Substitutions in a minibinder against a Novosphingobium TonB family protein

The target was a TonB family protein from Novosphingobium aerophilum, possibly just one domain of it. Its site combined an exposed strand, a neighbouring hydrophobic helix and several loops. All structures here were modelled, and any gain, loss or preservation of binding was calculated rather than measured.

Target sequence: MTTADYPPDALRANLEGVTEFLLTVGPDGMVTSCQIKASSGSPSLDVTTCDLIRRRARFTPARDPSGAAVSGTYFNRVRWTIPRPPPPEAGEMTVSYLVSPDGSRSECRVETAVGAALTMVAKADPCKNTAGFSRGFVDQAGKPVARRVRSTVKVEVLPVP

Starting binder, 64 residues: DDDDDNDFLKFLVRLVFRFLRKMSPKPYRYSFKVTVGDKILYSYDGYADEESEKAFLKKYGLPD

Computed backbone of the complex, before any changes:
């Protein structure tokens, strides 16, 4: 079973479980019956299990001692696990850019990136819209100076209330 | 407090929301902070859905 096979209603309701079933397979290798032997706890997952099996499963039929194809039964189980990325990690991304004495921004680069989401942000060119102006910097005498500025995004996943 | 930085920071925030949405098939709550220099400019605690992103941008005056 794949992510595409997950019933949308069960996915939205975060339902998981194991469906155990007994199949009857005819001499042509086609499933002729699918009986739920132990429910996953979700009728939707159970019904979908048998629906997919009826549509997709093809079996080598059982054979008698003379080699003739005969009907047979097959017990099996399907574990329905919502395909999850690892829990979103705590993550941090730092970019830096030069602010020239006139305030113009340039020379943006990603300094570090950790965590699944922020690594993807780093690959999506977070520096794309750097051009523009910031408030410039001055030294002690009030003279405009260039400075490299760091910007950090830190992300944590919070407990669900 | 840097109004001239709005376009850059807005783009960065929108990328963060976009990828937080993409990384999870179900909603997680997030805390994220955006710091420039030593100053925390934005602090967020909530979901990453489109309505939450919109509310964030409005709260911090980051126009389209």

The binder's first strand paired with the target strand spanning Arg150 to Glu156, while its first helix lay across target Val121, Ala124 and Pro126. This design served as the parent sequence, a role that passed to any variant that outranked it.

The first variant combined Phe19Leu and Asp45Glu. Helix residue Phe19 had rested on target Met120, Val121 and Ala124, and Asp45, in the second strand, on target Leu158. Predicted affinity was similar to the parent's. Leucine lost Ala124 but kept the rest, and glutamate still reached Leu158, so a smaller hydrophobic group at 19 seemed adequate.

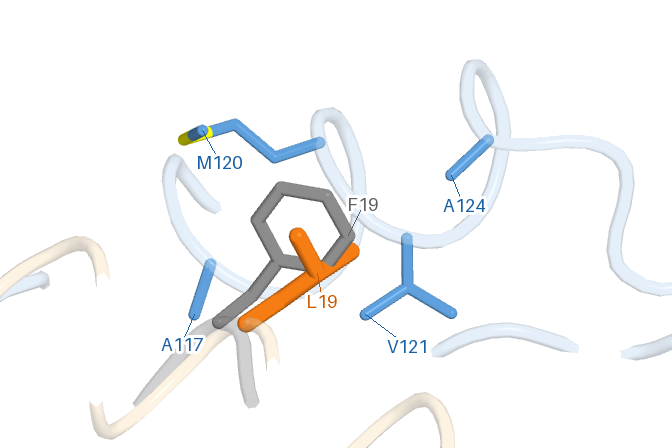
Phe19Leu beside target Met120, Val121 and Ala124, with the old side chain gray, the new one orange and target residues blue. Each close-up shows one of several predicted models, with close polar atoms joined by dashes; the description keeps to bonds found in a majority of the models.

Phe11Val replaced a helix ring lying against target Pro126, Lys128 and Asn129. There was reason to expect binding to be neither stronger nor weaker. Valine only grazed Pro126, which suggested that the ring's contacts contributed little.

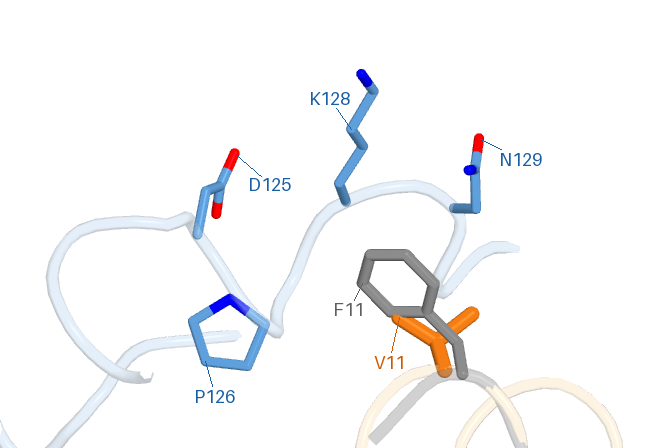
Phe11Val with target Pro126, Lys128 and Asn129.

Phe11Ile put a slightly longer branched side chain in place of the same ring. One would expect this variant to bind about as tightly as the parent. Isoleucine packed against target Asn129, and again the aromatic group appeared dispensable.

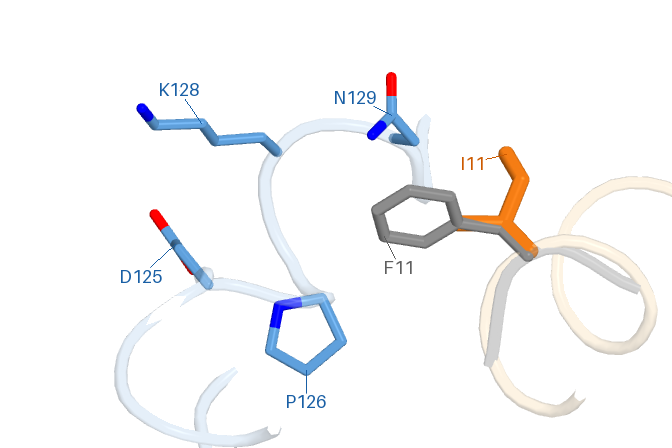
Phe11Ile with target Asp125, Pro126, Lys128 and Asn129.

Asp4Thr changed a loop residue that touched target Phe133 and hydrogen bonded through its backbone to target Arg105. The target was predicted to find this an essentially unchanged partner. Threonine kept both interactions and added a hydrogen bond to the Phe133 backbone. A main-chain bond needs no carboxylate, which may explain the tolerance.

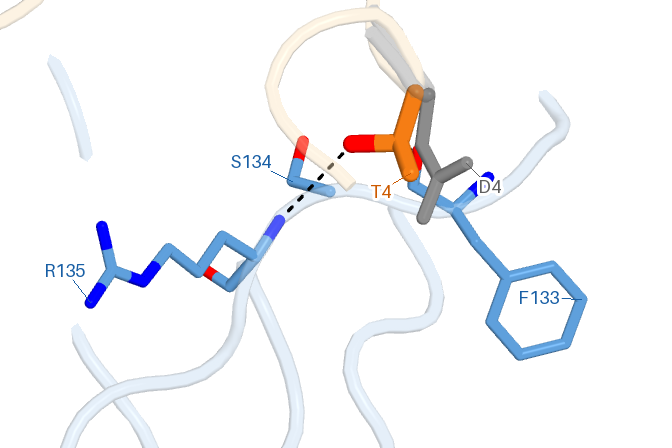
Asp4Thr near target Phe133, Ser134 and Arg135.

Val16Asn came together with Tyr30Phe. Helix residue Val16 had lightly touched target Leu118, Val121, Val153 and Val155, while strand residue Tyr30 lay on target Pro88, Val155 and Val157. Binding would probably be severely compromised. No reliable pose emerged, so there were no new contacts to inspect. Burying a polar amide among hydrophobic side chains was a plausible cause, although the missing tyrosine hydroxyl could not be excluded.

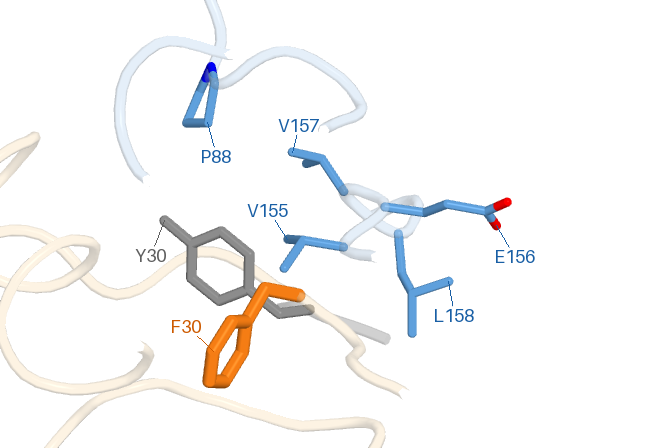
Tyr30Phe, laid onto the parent's pose, with target Pro88, Val155 and Val157.

Asp2Gly and Arg29Asn altered two loop residues. Asp2 had brushed target Arg135, and Arg29 had paired backbones with target Leu158 while packing on it and on Pro161. Predicted affinity was lower. Glycine made no lasting contact, asparagine kept Leu158 but lost Pro161, and binder Leu12 came away from target Met93 and Val153. Reduced nonpolar contact or the loss of an acid near Arg135 could have been responsible.

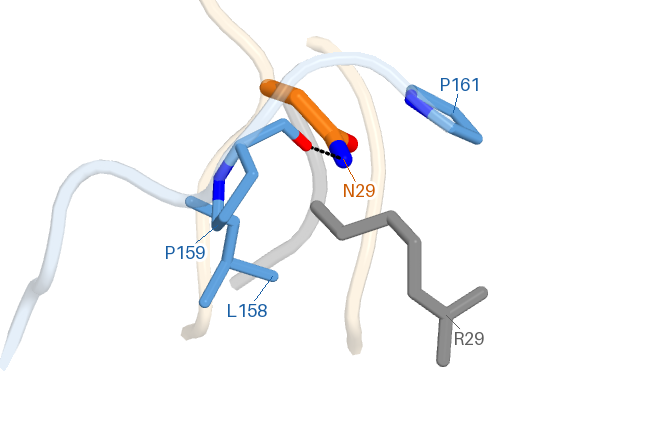
Arg29Asn with target Leu158, Pro159 and Pro161.

Lys26Gln, at a loop position without steady target contact, was paired with Arg29Ile, replacing the same arginine beside Leu158 and Pro161. There was reason to expect no real change in binding. Glutamine stayed clear of the target, and isoleucine preserved the arginine's interactions. Position 29 thus seemed to supply a backbone and a nonpolar surface, with its charge optional.

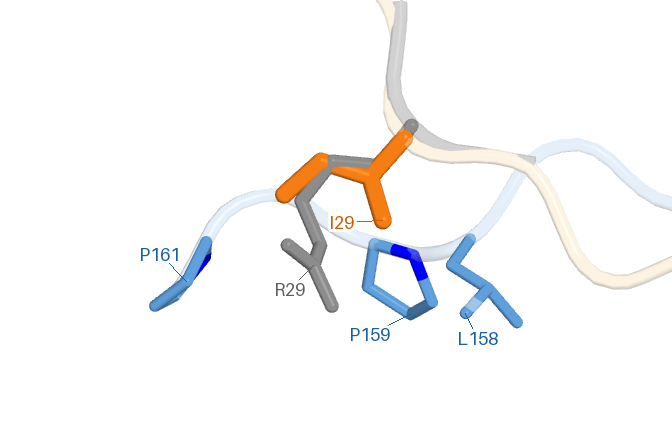
Arg29Ile with target Leu158, Pro159 and Pro161.

Val34Leu and Thr35Arg fell in the pairing strand. Val34 had skimmed target Ser151, Thr152 and Val153, and the Thr35 backbone had hydrogen bonded to Ser151 and the Thr152 backbone. One would expect weaker binding than the parent's. Leucine packed on Val153, but the Ser151 bond disappeared, and binder Leu12 and Leu15 lost contacts. Either substitution might have disturbed the fit of strand and helix.

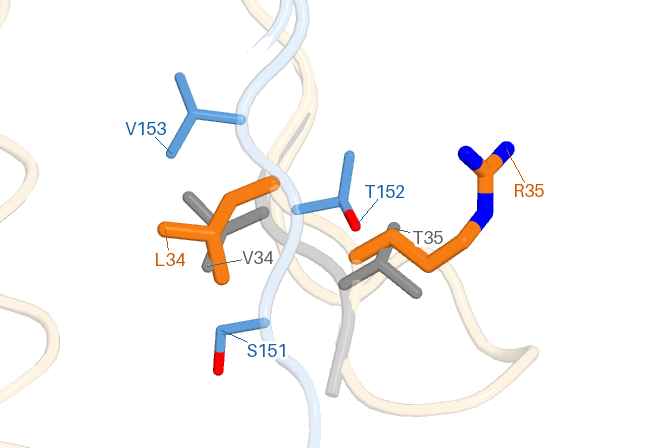
Val34Leu and Thr35Arg with target Ser151, Thr152 and Val153.

Asp7Pro replaced a residue early in the helix that had no steady contact, and the accompanying Pro25Tyr replaced a loop residue that just reached target Arg84. The target was predicted to find this a tighter partner, and it became the parent sequence. Tyr25 packed on target Pro85, Pro7 brushed target Asn129, and binder Phe8 gained contact with Asn129. Aromatic rings stack well on proline, and proline can suit a helix's first turn, so either might have helped.

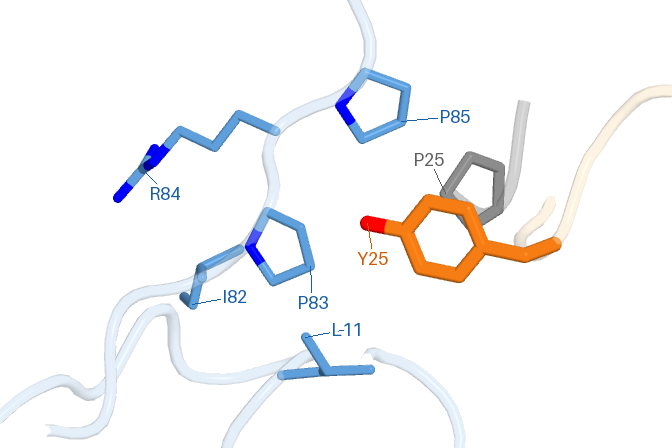
Pro25Tyr with target Pro83, Arg84 and Pro85.

Tyr30Trp enlarged a strand residue that, in this new parent, packed only on target Val157. Binding would probably be improved, and the substitution was carried forward alongside Pro7 and Tyr25. Tryptophan covered target Pro88, Val155, Glu156 and Val157. Its broader ring likely filled the space between the target's proline-rich loop and strand more completely.

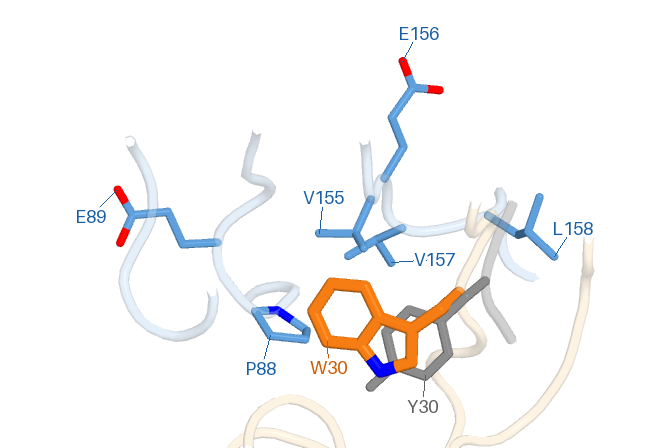
Tyr30Trp with target Pro88, Val155, Glu156 and Val157.

Thr35Val exchanged a hydroxyl for a methyl group at the strand position bonded to target Ser151 and Thr152. Predicted affinity was lower than the parent's. Pairing with Thr152 survived, but the Ser151 bond was lost, as with arginine. Because that bond came from the binder's backbone, threonine may have helped indirectly, by setting the local geometry.

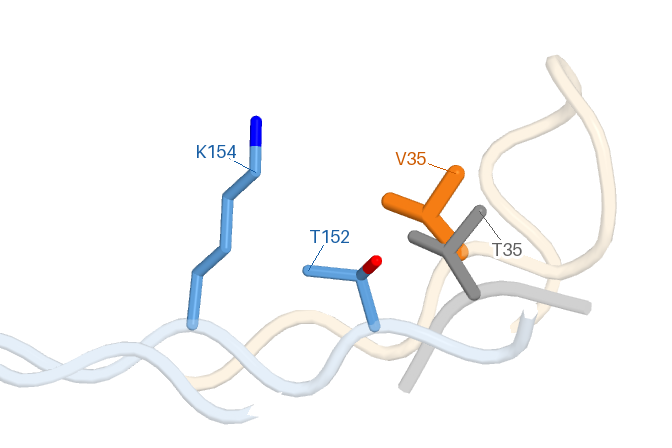
Thr35Val with target Thr152 and Lys154.

Phe32Tyr added a hydroxyl to a strand ring packed against target Val153 and Val155. There was reason to expect much weaker binding. The pose shifted, tyrosine only skimmed target Thr152 and Val153, and binder Asp4 and Asp5 lost their bonds to target Arg105. This hydrophobic spot probably offered neither room nor a partner for a hydroxyl.

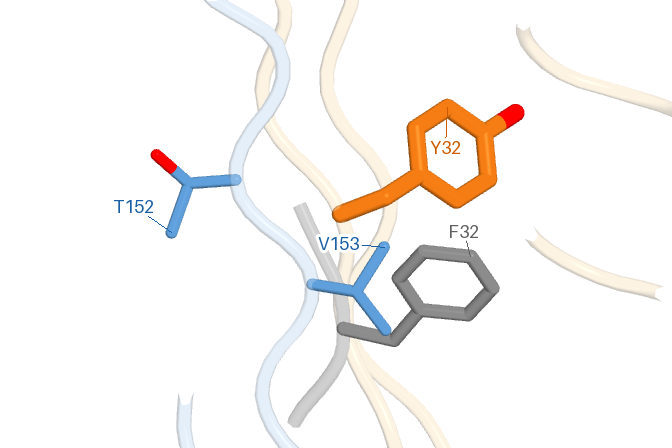
Phe32Tyr with target Thr152 and Val153, the old binder laid onto the new pose.

Ser24Ala, in a loop with no steady contact at that position, was combined with Thr35Val beside target Ser151 and Thr152. One would expect this variant to bind far more weakly than the parent. Alanine reached target Pro88, but the Ser151 bond went, as did the bonds from binder Asp4 and Asp5 to Arg105 and from Asp5 to target Ser134. The drop exceeded that for Thr35Val alone, hinting that Ser24 supported the binder's own loop shape.

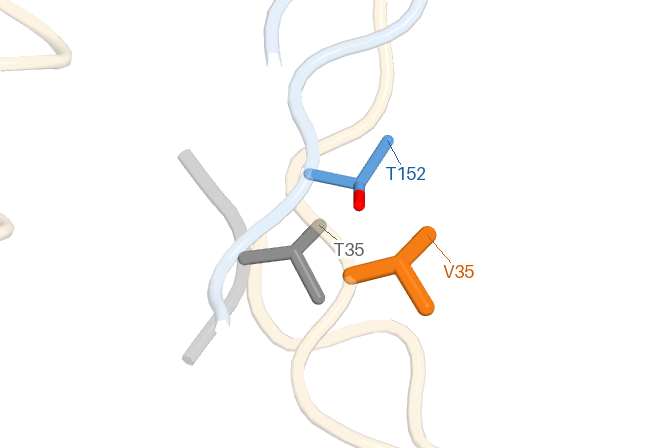
Thr35Val, from the variant also carrying Ser24Ala, with target Thr152.

Ser24Ala was also paired with Trp30Phe, which shrank the ring spanning target Pro88 and Val155 to Val157. The target was predicted to find this a looser partner. Alanine made no lasting contact, phenylalanine kept only Pro88 and Val157, and binder Val16 lost target Leu118 and Val121. That fitted a preference for the larger ring, though Ser24Ala may have shared the cost.

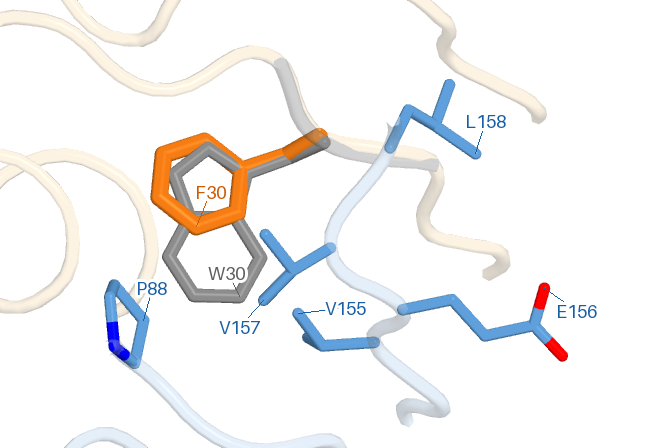
Trp30Phe with target Pro88, Val155 and Val157, the old binder laid onto the new pose.

Tyr25Met removed the ring on target Pro85, while Lys33Glu reversed the charge of a strand residue whose backbone paired with target Lys154. Binding would probably be badly compromised. Methionine found no steady contact, glutamate kept the pairing, and binder Val16 and Phe19 lost some packing. The missing ring was a plausible factor, but its effect could not be separated from the charge reversal.

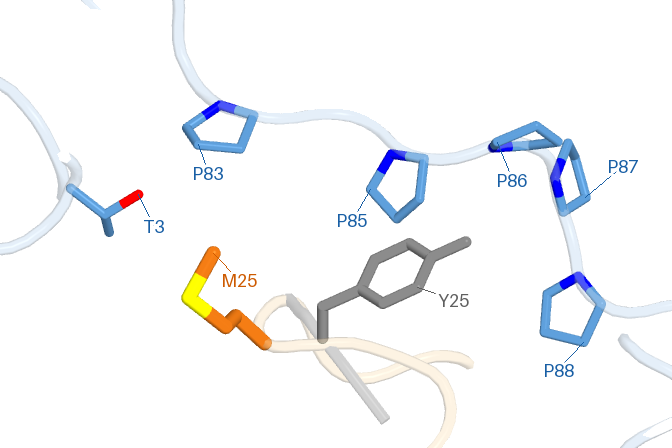
Tyr25Met with target Pro85, Pro86, Pro87 and Pro88.

Asp4Asn, at the residue whose backbone bonded to target Arg105, was combined with Thr35Val, next to target Ser151 and Thr152. Predicted affinity was lower. Asparagine lost the Arg105 bond and only brushed target Phe133, and valine again lacked the Ser151 bond. Since Thr35Val alone had done comparable harm, no clear cost could be assigned to Asp4Asn.

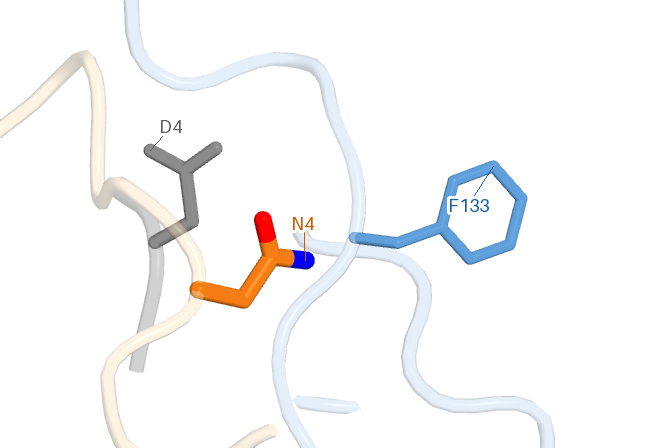
Asp4Asn with target Phe133.

The best design overall carried Asp7Pro, Pro25Tyr and Tyr30Trp. It was predicted to bind far better than the starting binder, with a confidently modelled interface.

Its sequence: DDDDDNPFLKFLVRLVFRFLRKMSYKPYRWSFKVTVGDKILYSYDGYADEESEKAFLKKYGLPD

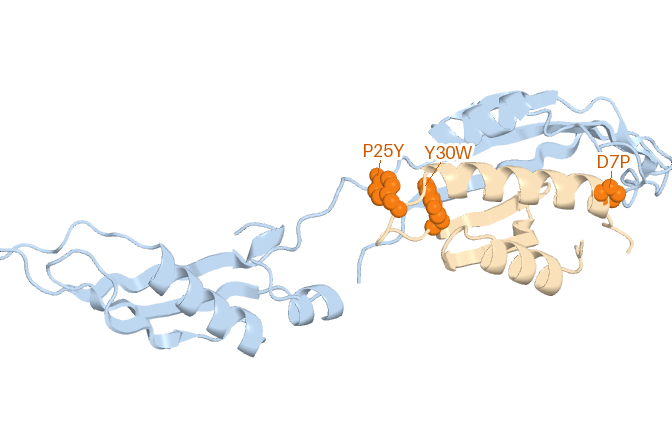
The whole final complex, with the target pale blue, the binder pale orange and side chains that differ from the start as orange spheres.

For this target, the predictions favored a binder strand running from position 29 to 37, paired by its backbone to the target strand. Along it they favored tryptophan at 30 against target Pro88, Val155 and Val157, phenylalanine at 32 over Val153 and Val155, and threonine at 35 beside Ser151. The binder's helix supplied hydrophobic side chains at 8, 12, 15, 16, 19, 20 and 23, with Asp5 forming a salt bridge to target Arg105, although most of these were never varied. Tyrosine at 25 on target Pro85 and proline at 7 were favored as a pair.

Binder positions 4, 11, 19, 26, 29 and 45 tolerated at least some substitutions. The predictions argued most directly against a hydroxyl on the ring at 32 and against replacing Thr35. On evidence from combined substitutions, they also cautioned against a polar residue at 16, alanine at 24 and smaller side chains at 25 or 30.